Researcher: The target is a TetR family transcriptional regulator from Actinomycetes.

Target sequence: MSAVGMAEIVEKAGCGKNAAYRLFPSKSSLVAAYLSEFGARREAQTASAIEGLRDDPAAALHAYVAEVVSQARQPRFVGCAIRNYLREARAKDDEPVRIARSWLTDSREALRALVAQLDVKDPDLLADQIWLVVEGVYAGGPADAALTLTHRLLDDAG

Starting minibinder: MSLKEEIISALVDNINELFGIDKLDEIYDLQIKYVSDKYDDEEIKEKFKEYIKEKFGVDVEFR

This is the structural model for those sequences.
């Protein structure tokens, strides 16, 4: 086994023991840090996608879904790390699960706030419908259908 | 930006495609030991790139 394929153990002088230092003291702390950064990147990508469109909420919603579809078109797309983690970690109550759930709650509420700017009869229903479209894309559903369905949902509501 | 933050950023940039957390398990097992008087942060980042390339076949870039 090559030294490159192993965690490097760094010798510590003066005590007769090698000391090992870990950047992440536990697997949970590594997962939590990863999910936090992933979520922050997703928030930034969403904000960038709808930049300049916040006073046109229908256009912002189209751009929001289009950005999700653009992710799904990438060759190595396997979904969303936060959603994927929660699917595997059901019923746990640890820090990574709490971070992932909080991020999804906040993301769903941000979508609801954007939909609420539309003058439509049932904005909560429309927000739930668009959220289901997004969930379908991350689960591997047909991405081009998501754009078409979002367009219909916005037209039918307005 | 701390070295821990740079490592996490690089992981998100370069190893974010797997369904679950399986790659994070393996990365946790391959952590780099710091020696402040032997390796600076740039040397540690190069060792991390070497480990990820060998283990996962991924060329890591730091921002």
């Amino acid at each position: 086994m090559s030294a490159v394929g192993m965690a490097e153990i760094v010798e510590k002088a003066g005590c007769g023991k090698n000391a090992a230092y870990r950047l992440f003291p536990s697997k949970s702390s590594l997962v939590a840090a990863y999910l936090s950064e992933f979520g922050a990147r997703r928030e930034a990508q969403t904000a960038s996608a709808i930049e300049g469109l916040r006073d046109d909420p229908a256009a912002a919603l189209h751009a929001y879904v289009a950005e999700v579809v653009s992710q799904a078109r990438q060759p190595r797309f396997v979904g969303c790390a936060i959603r994927n983690y929660l699917r595997e970690a059901r019923a746990k109550d640890d820090e990574p699960v709490r971070i992932a759930r909080s991020w999804l709650t906040d993301s769903r509420e941000a979508l609801r706030a954007l939909v609420a700017q539309l003058d439509v009869k049932d904005p909560d229903l429309l927000a739930d419908q668009i959220w289901l479209v997004v969930e379908g894309v991350y689960a591997g559903g047909p991405a081009d259908a998501a754009l078409t369905l979002t367009h219909r949902l916005l037209d039918d509501a307005g | 930006m701390s070295l821990k933050e740079e490592i996490i950023s690089a992981l998100v940039d370069n190893i974010n495609e797997l369904f679950g957390i399986d790659k994070l398990d393996e990365i946790y097992d391959l952590q780099i030991k710091y020696v402040s008087d032997k390796y600076d942060d740039e040397e540690i980042k190069e060792k991390f790139k070497e480990y990820i390339k060998e283990k996962f076949g991924v060329d890591v870039e730091f921002r």

Modeller: All structures and binding outcomes here are computational estimates, and none has been measured.

Researcher: What does Ser36Asp do, in a loop of the binder?

Modeller: Predicted affinity rises, and this mutant becomes the working design. Neither side chain keeps a steady target contact, so the effect may be indirect. The pose shifts, and binder Ile15, Phe19 and Gln31 gain packing against target Ala81, Leu35 and Leu23, respectively.

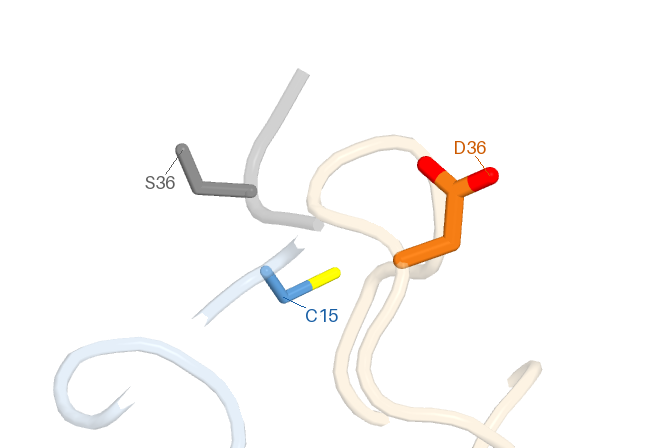
Ser36Asp near target Cys15, with the old binder laid onto the new pose; close-ups show the old side chain gray, the new one orange and target residues blue. In every panel, a dashed line is a polar contact in that particular model; the text follows the consensus of the predictions, so the two can differ.

Researcher: And Phe19Tyr, in the loop after the binder's first helix?

Modeller: Predicted binding is essentially unchanged, so Phe19 stays. Phenylalanine lies against target Tyr34, Leu35, Ala81 and Tyr85, whereas tyrosine meets Val78 and Asn84. The added hydroxyl seems to trade one patch for another.

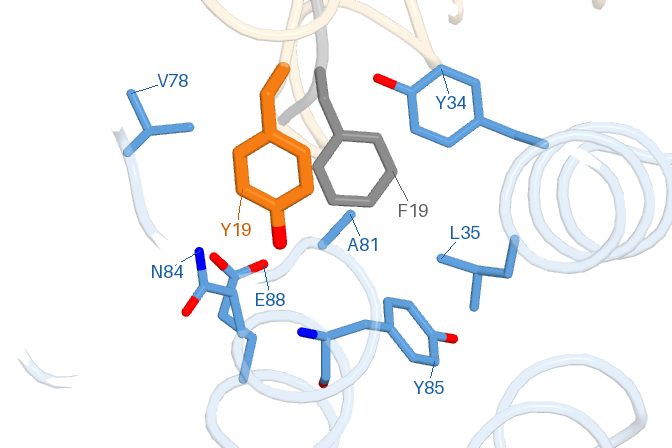
Phe19Tyr with target Tyr34, Leu35, Val78, Ala81, Asn84 and Tyr85.

Researcher: What about Ile27Met, in the second helix?

Modeller: It is inferior to the working design by the score. Both side chains only graze target Leu30, so their own contacts explain little. Elsewhere, binder Gln31 loses its hydrogen bond to the backbone of target Phe24.

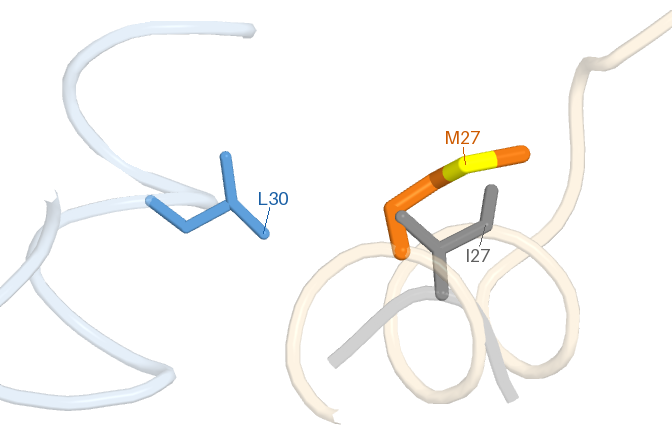
Ile27Met beside target Leu30.

Researcher: How does Glu17Trp, in the first helix, fare?

Modeller: Predicted affinity falls. Glutamate forms a salt bridge with target Arg76, which uncharged tryptophan cannot replace, and the ring finds no lasting partner. The binder also shifts, taking its Ile15 off target Tyr34, Phe38 and Ala81.

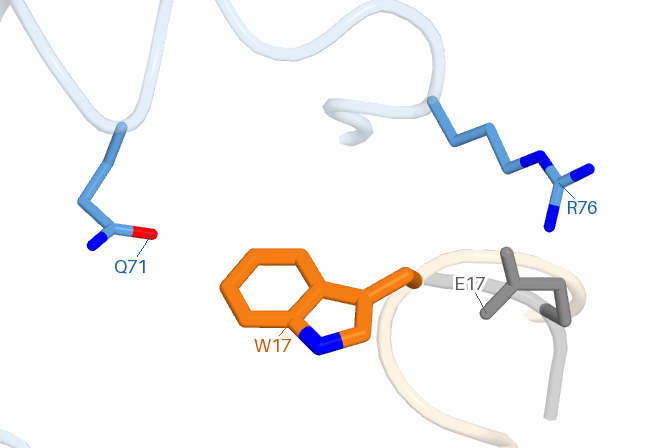
Glu17Trp with target Gln71 and Arg76, the old binder laid onto the new pose.

Researcher: What happens with Val12Asp, in the same helix?

Modeller: It is predicted to destabilize the complex severely. Valine nestles among target Tyr34, Glu37, Phe38 and Arg41. The mutant has no reliable modelled placement, but burying a carboxylate beside aromatic rings and another acid is plausibly costly.

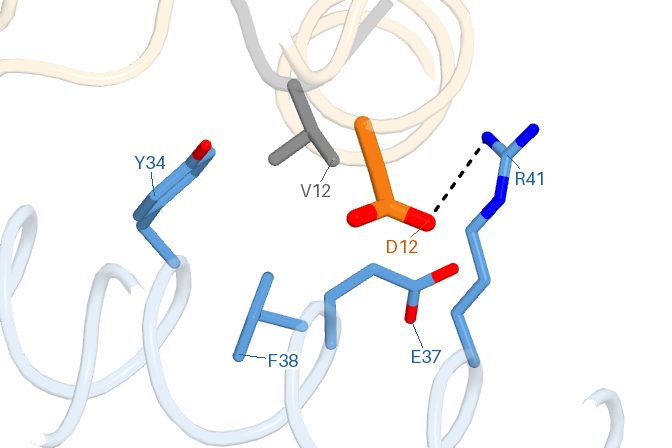
Val12Asp with target Tyr34, Glu37, Phe38 and Arg41.

Researcher: And Ile15His, a helical turn further along?

Modeller: Predicted binding is stronger, and His15 joins Asp36 in the working design. Isoleucine packs against target Tyr34, Phe38 and Ala81. Histidine keeps the latter two, reaches Val78, and hydrogen-bonds to Tyr34 and the Gly79 backbone, suggesting that this pocket suits a compact ring with polar atoms. Binder Asn16 also gains a hydrogen bond to the target's Val78 backbone, although binder Phe19 loses some packing.

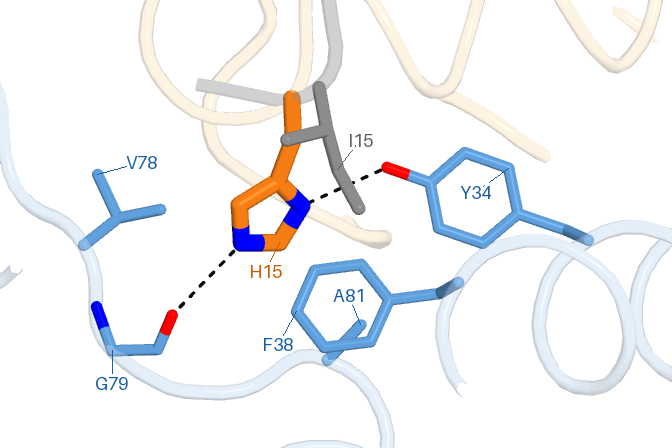
Ile15His with target Tyr34, Phe38, Val78, Gly79 and Ala81.

Researcher: What does Leu11Val do in that helix?

Modeller: It lowers predicted affinity. Both residues touch target Tyr34, but valine is shorter and less favorable in helices, so it may support this region less well. Binder Ile21 also comes away from target Tyr34 and Ala81.

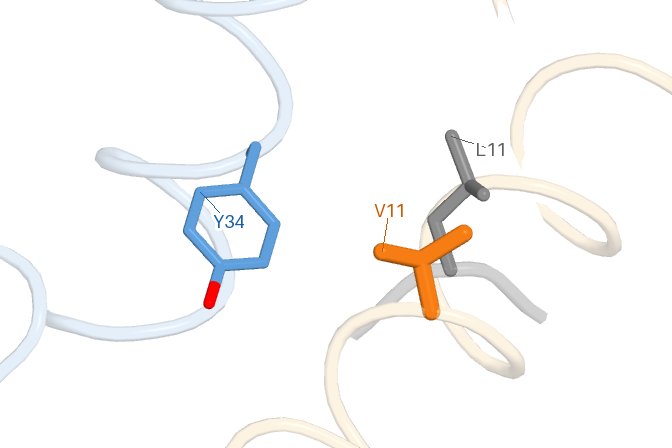
Leu11Val beside target Tyr34.

Researcher: How about Val35Ile, in the loop after the second helix?

Modeller: This substitution is predicted to stabilize the complex and is carried into the working design. Valine rests on target Leu23. In a shifted pose, isoleucine rests on target Ala19 and Ala20, and its backbone hydrogen-bonds to Lys17. Binder Ile7 gains target Phe24, and binder Phe19 regains target Tyr34 and Leu35, so the benefit probably extends beyond the extra carbon's own packing.

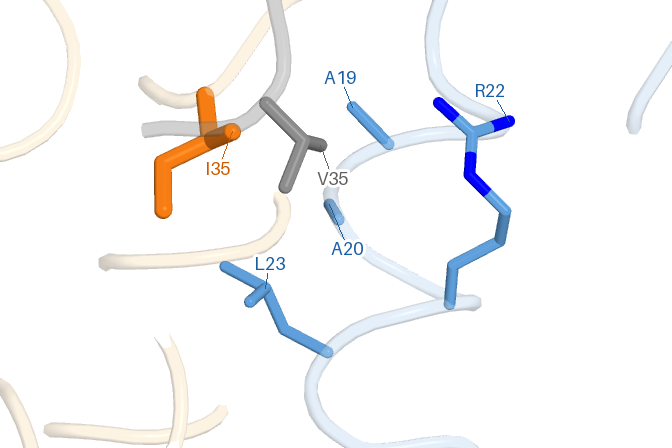
Val35Ile with target Ala19, Ala20, Arg22 and Leu23.

Researcher: What about Asp36Asn, next door?

Modeller: Predicted affinity falls sharply. Aspartate only brushes target Cys15, Gly16 and Lys17. Its neutral counterpart packs against Cys15, but the pose moves, separating binder Ile7 from target Phe24 and binder Phe19 from target Tyr34 and Leu35. The charge may matter despite the lack of a steady salt bridge.

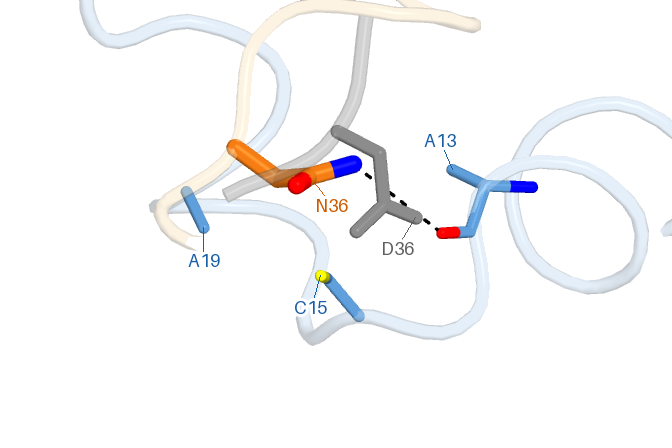
Asp36Asn with target Ala13, Cys15 and Ala19, the old binder laid onto the new pose.

Researcher: And Leu24Lys, in the second helix?

Modeller: Predicted binding is much weaker. Leucine covers target Val31 and Tyr34, a nonpolar surface that probably has little to offer a charged amine. Lysine makes no steady contact, and the binder shifts.

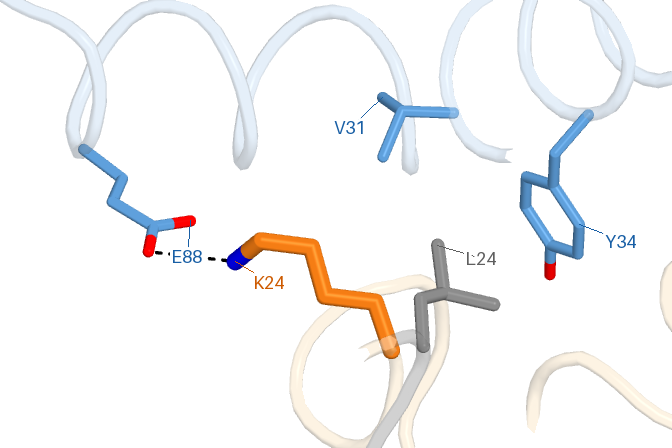
Leu24Lys with target Val31, Tyr34 and Glu88.

Researcher: What does Glu17Phe do in the first helix?

Modeller: It is far inferior by the score. Glutamate now only skims target Arg76, and phenylalanine, like tryptophan, finds no stable partner. Distant backbone hydrogen bonds from binder Ile32 and Lys33 to target Lys17 disappear. The local contacts hardly explain so large a drop.

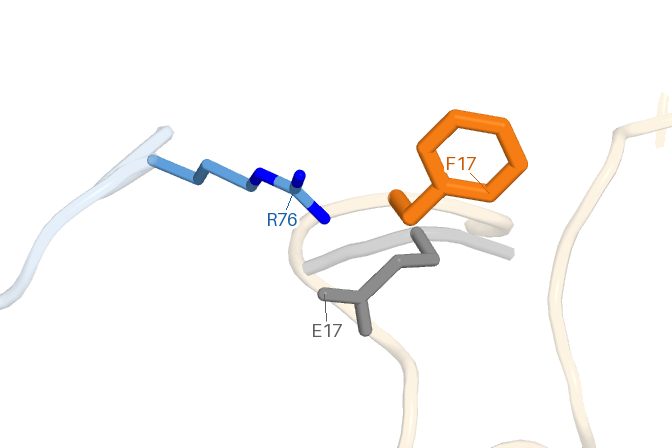
Glu17Phe beside target Arg76.

Researcher: How does Asp36Phe fare in the loop?

Modeller: Predicted affinity drops steeply. The ring gives up aspartate's charge and light contact with target Cys15 through Lys17, and scarcely reaches Ala13. Binder Ile7 and Phe19 again lose packing, so hydrophobic bulk seems a poor substitute.

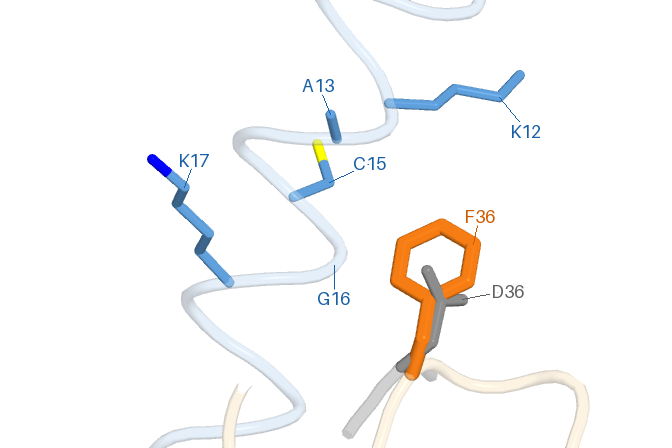
Asp36Phe with target Lys12, Ala13, Cys15, Gly16 and Lys17.

Researcher: And Asp36Glu, which keeps the charge?

Modeller: It is predicted to destabilize the complex greatly. Glutamate packs against target Cys15, but the pose changes, with the same losses at binder Ile7 and Phe19. Charge alone is apparently insufficient, and side-chain length may matter too.

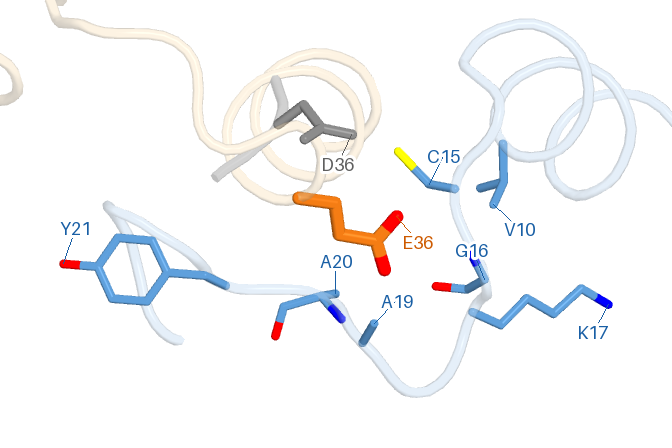
Asp36Glu with target Cys15, Gly16, Lys17 and neighbors, the old binder laid onto the new pose.

Researcher: What about Asp36His?

Modeller: Here too, predicted binding is far weaker. Histidine holds no steady target contact, the binder moves, and its Ile7 and Phe19 lose packing. Taken together, the variants suggest that a short acidic side chain helps set the pose, though direct contacts don't show how.

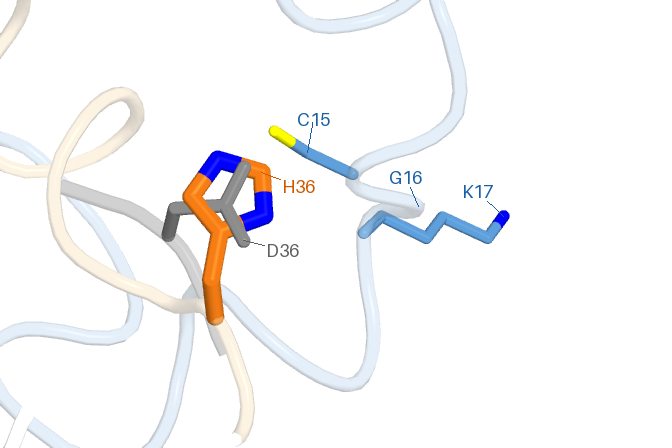
Asp36His with target Cys15, Gly16 and Lys17.

Researcher: What happens with Leu3Phe, at the start of the first helix?

Modeller: Predicted affinity falls a long way. Both side chains lean on target Leu23, but the larger ring may push the binder out of register. The pose shifts, binder Ile7 leaves target Phe24, and binder Ile32 loses its backbone hydrogen bond to target Lys17.

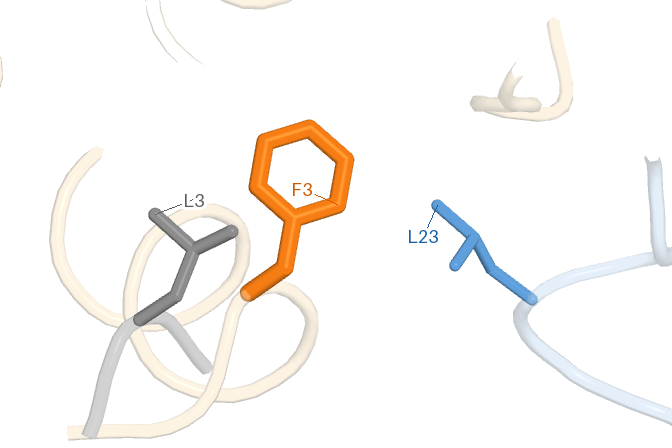
Leu3Phe beside target Leu23.

Researcher: And His15Tyr, in the same helix?

Modeller: The mutant is much inferior by the score. Tyrosine still packs in the pocket, reaching target Cys80 and hydrogen-bonding to Asn84, but lacks histidine's hydrogen bonds to target Tyr34 and Gly79. Isoleucine lacks them too, so their geometry probably matters, and tyrosine's length may add strain.

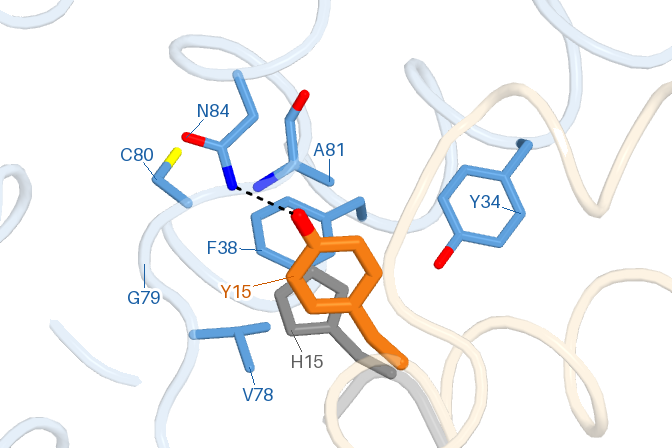
His15Tyr with target Tyr34, Phe38, Val78, Gly79, Cys80, Ala81 and Asn84.

Researcher: What does Ile21Lys do, in the second helix?

Modeller: It makes predicted binding much weaker. Isoleucine packs against target Tyr85 and Glu88. Lysine gives that up and sits near target Lys92, where the positive charges likely repel. Nearby, binder Phe19 loses target Tyr34 and Leu35.

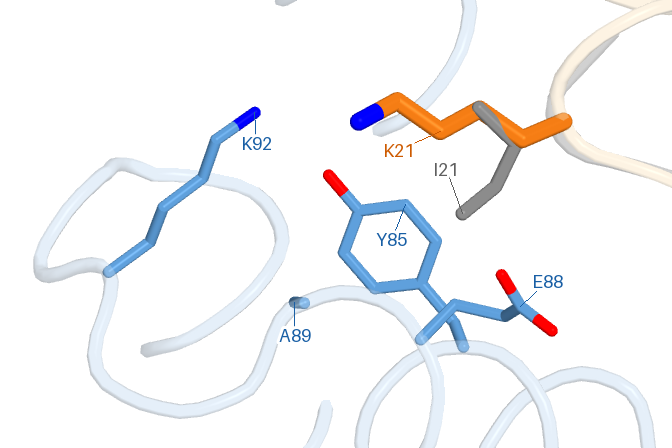
Ile21Lys with target Tyr85, Glu88, Ala89 and Lys92.

Researcher: How about the binder's Tyr34Gln, at the end of that helix?

Modeller: Predicted affinity falls. Tyrosine makes only a glancing contact with target Lys17, and glutamate's neutral relative, glutamine, makes no steady one. The ring may help position this segment, since binder Ile32 loses its backbone hydrogen bond to target Lys17.

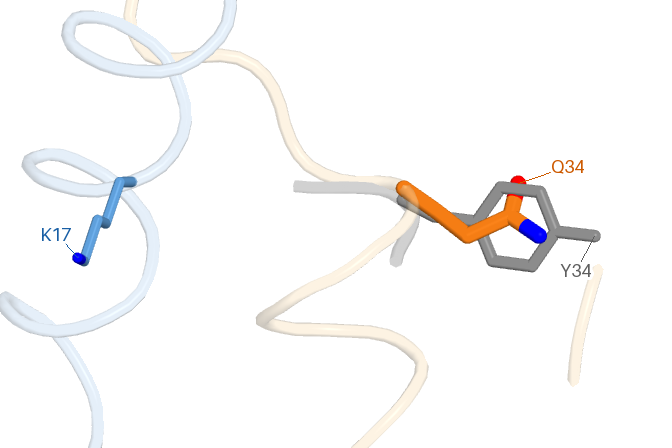
The binder's Tyr34Gln beside target Lys17.

Researcher: Which design comes out best overall?

Modeller: The one carrying Ser36Asp, Ile15His and Val35Ile. Its predicted binding is far stronger than the starting design's, and its interface is modelled with confidence.

Final sequence: MSLKEEIISALVDNHNELFGIDKLDEIYDLQIKYIDDKYDDEEIKEKFKEYIKEKFGVDVEFR

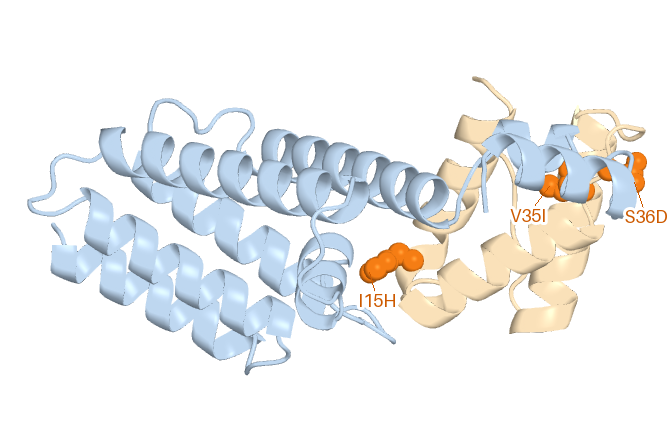
The final complex, with the target pale blue, the binder pale orange and side chains that differ from the start as orange spheres.

Researcher: What does this target want from a binder?

Modeller: The predictions favor a nonpolar core around target Tyr34, supplied by binder Ile8, Leu11, Val12, Phe19 and Leu24, with binder Ile21 against target Tyr85. Binder position 15 does best with histidine, which both packs and hydrogen-bonds. Around target Leu23 and Phe24, the model places binder Leu3, Ile7 and Tyr28.

At the edges, binder Asp13 pairs with target Arg41 and binder Asp29 with target Lys27, though neither is tested by substitution. The binder's backbone at 32, 33 and 35 holds target Lys17, and binder Asp37 hydrogen-bonds to the target backbone nearby. The predictions favor isoleucine at binder position 35 and specifically aspartate at 36.

They disfavor charges at binder positions 12, 21 and 24, larger rings at 3 and 15, aromatics at 17, and a shorter side chain at 11. Even residues with little target contact, such as binder Ile27, Tyr34 and Asp36, deserve care, because replacing them can disturb modelled contacts elsewhere.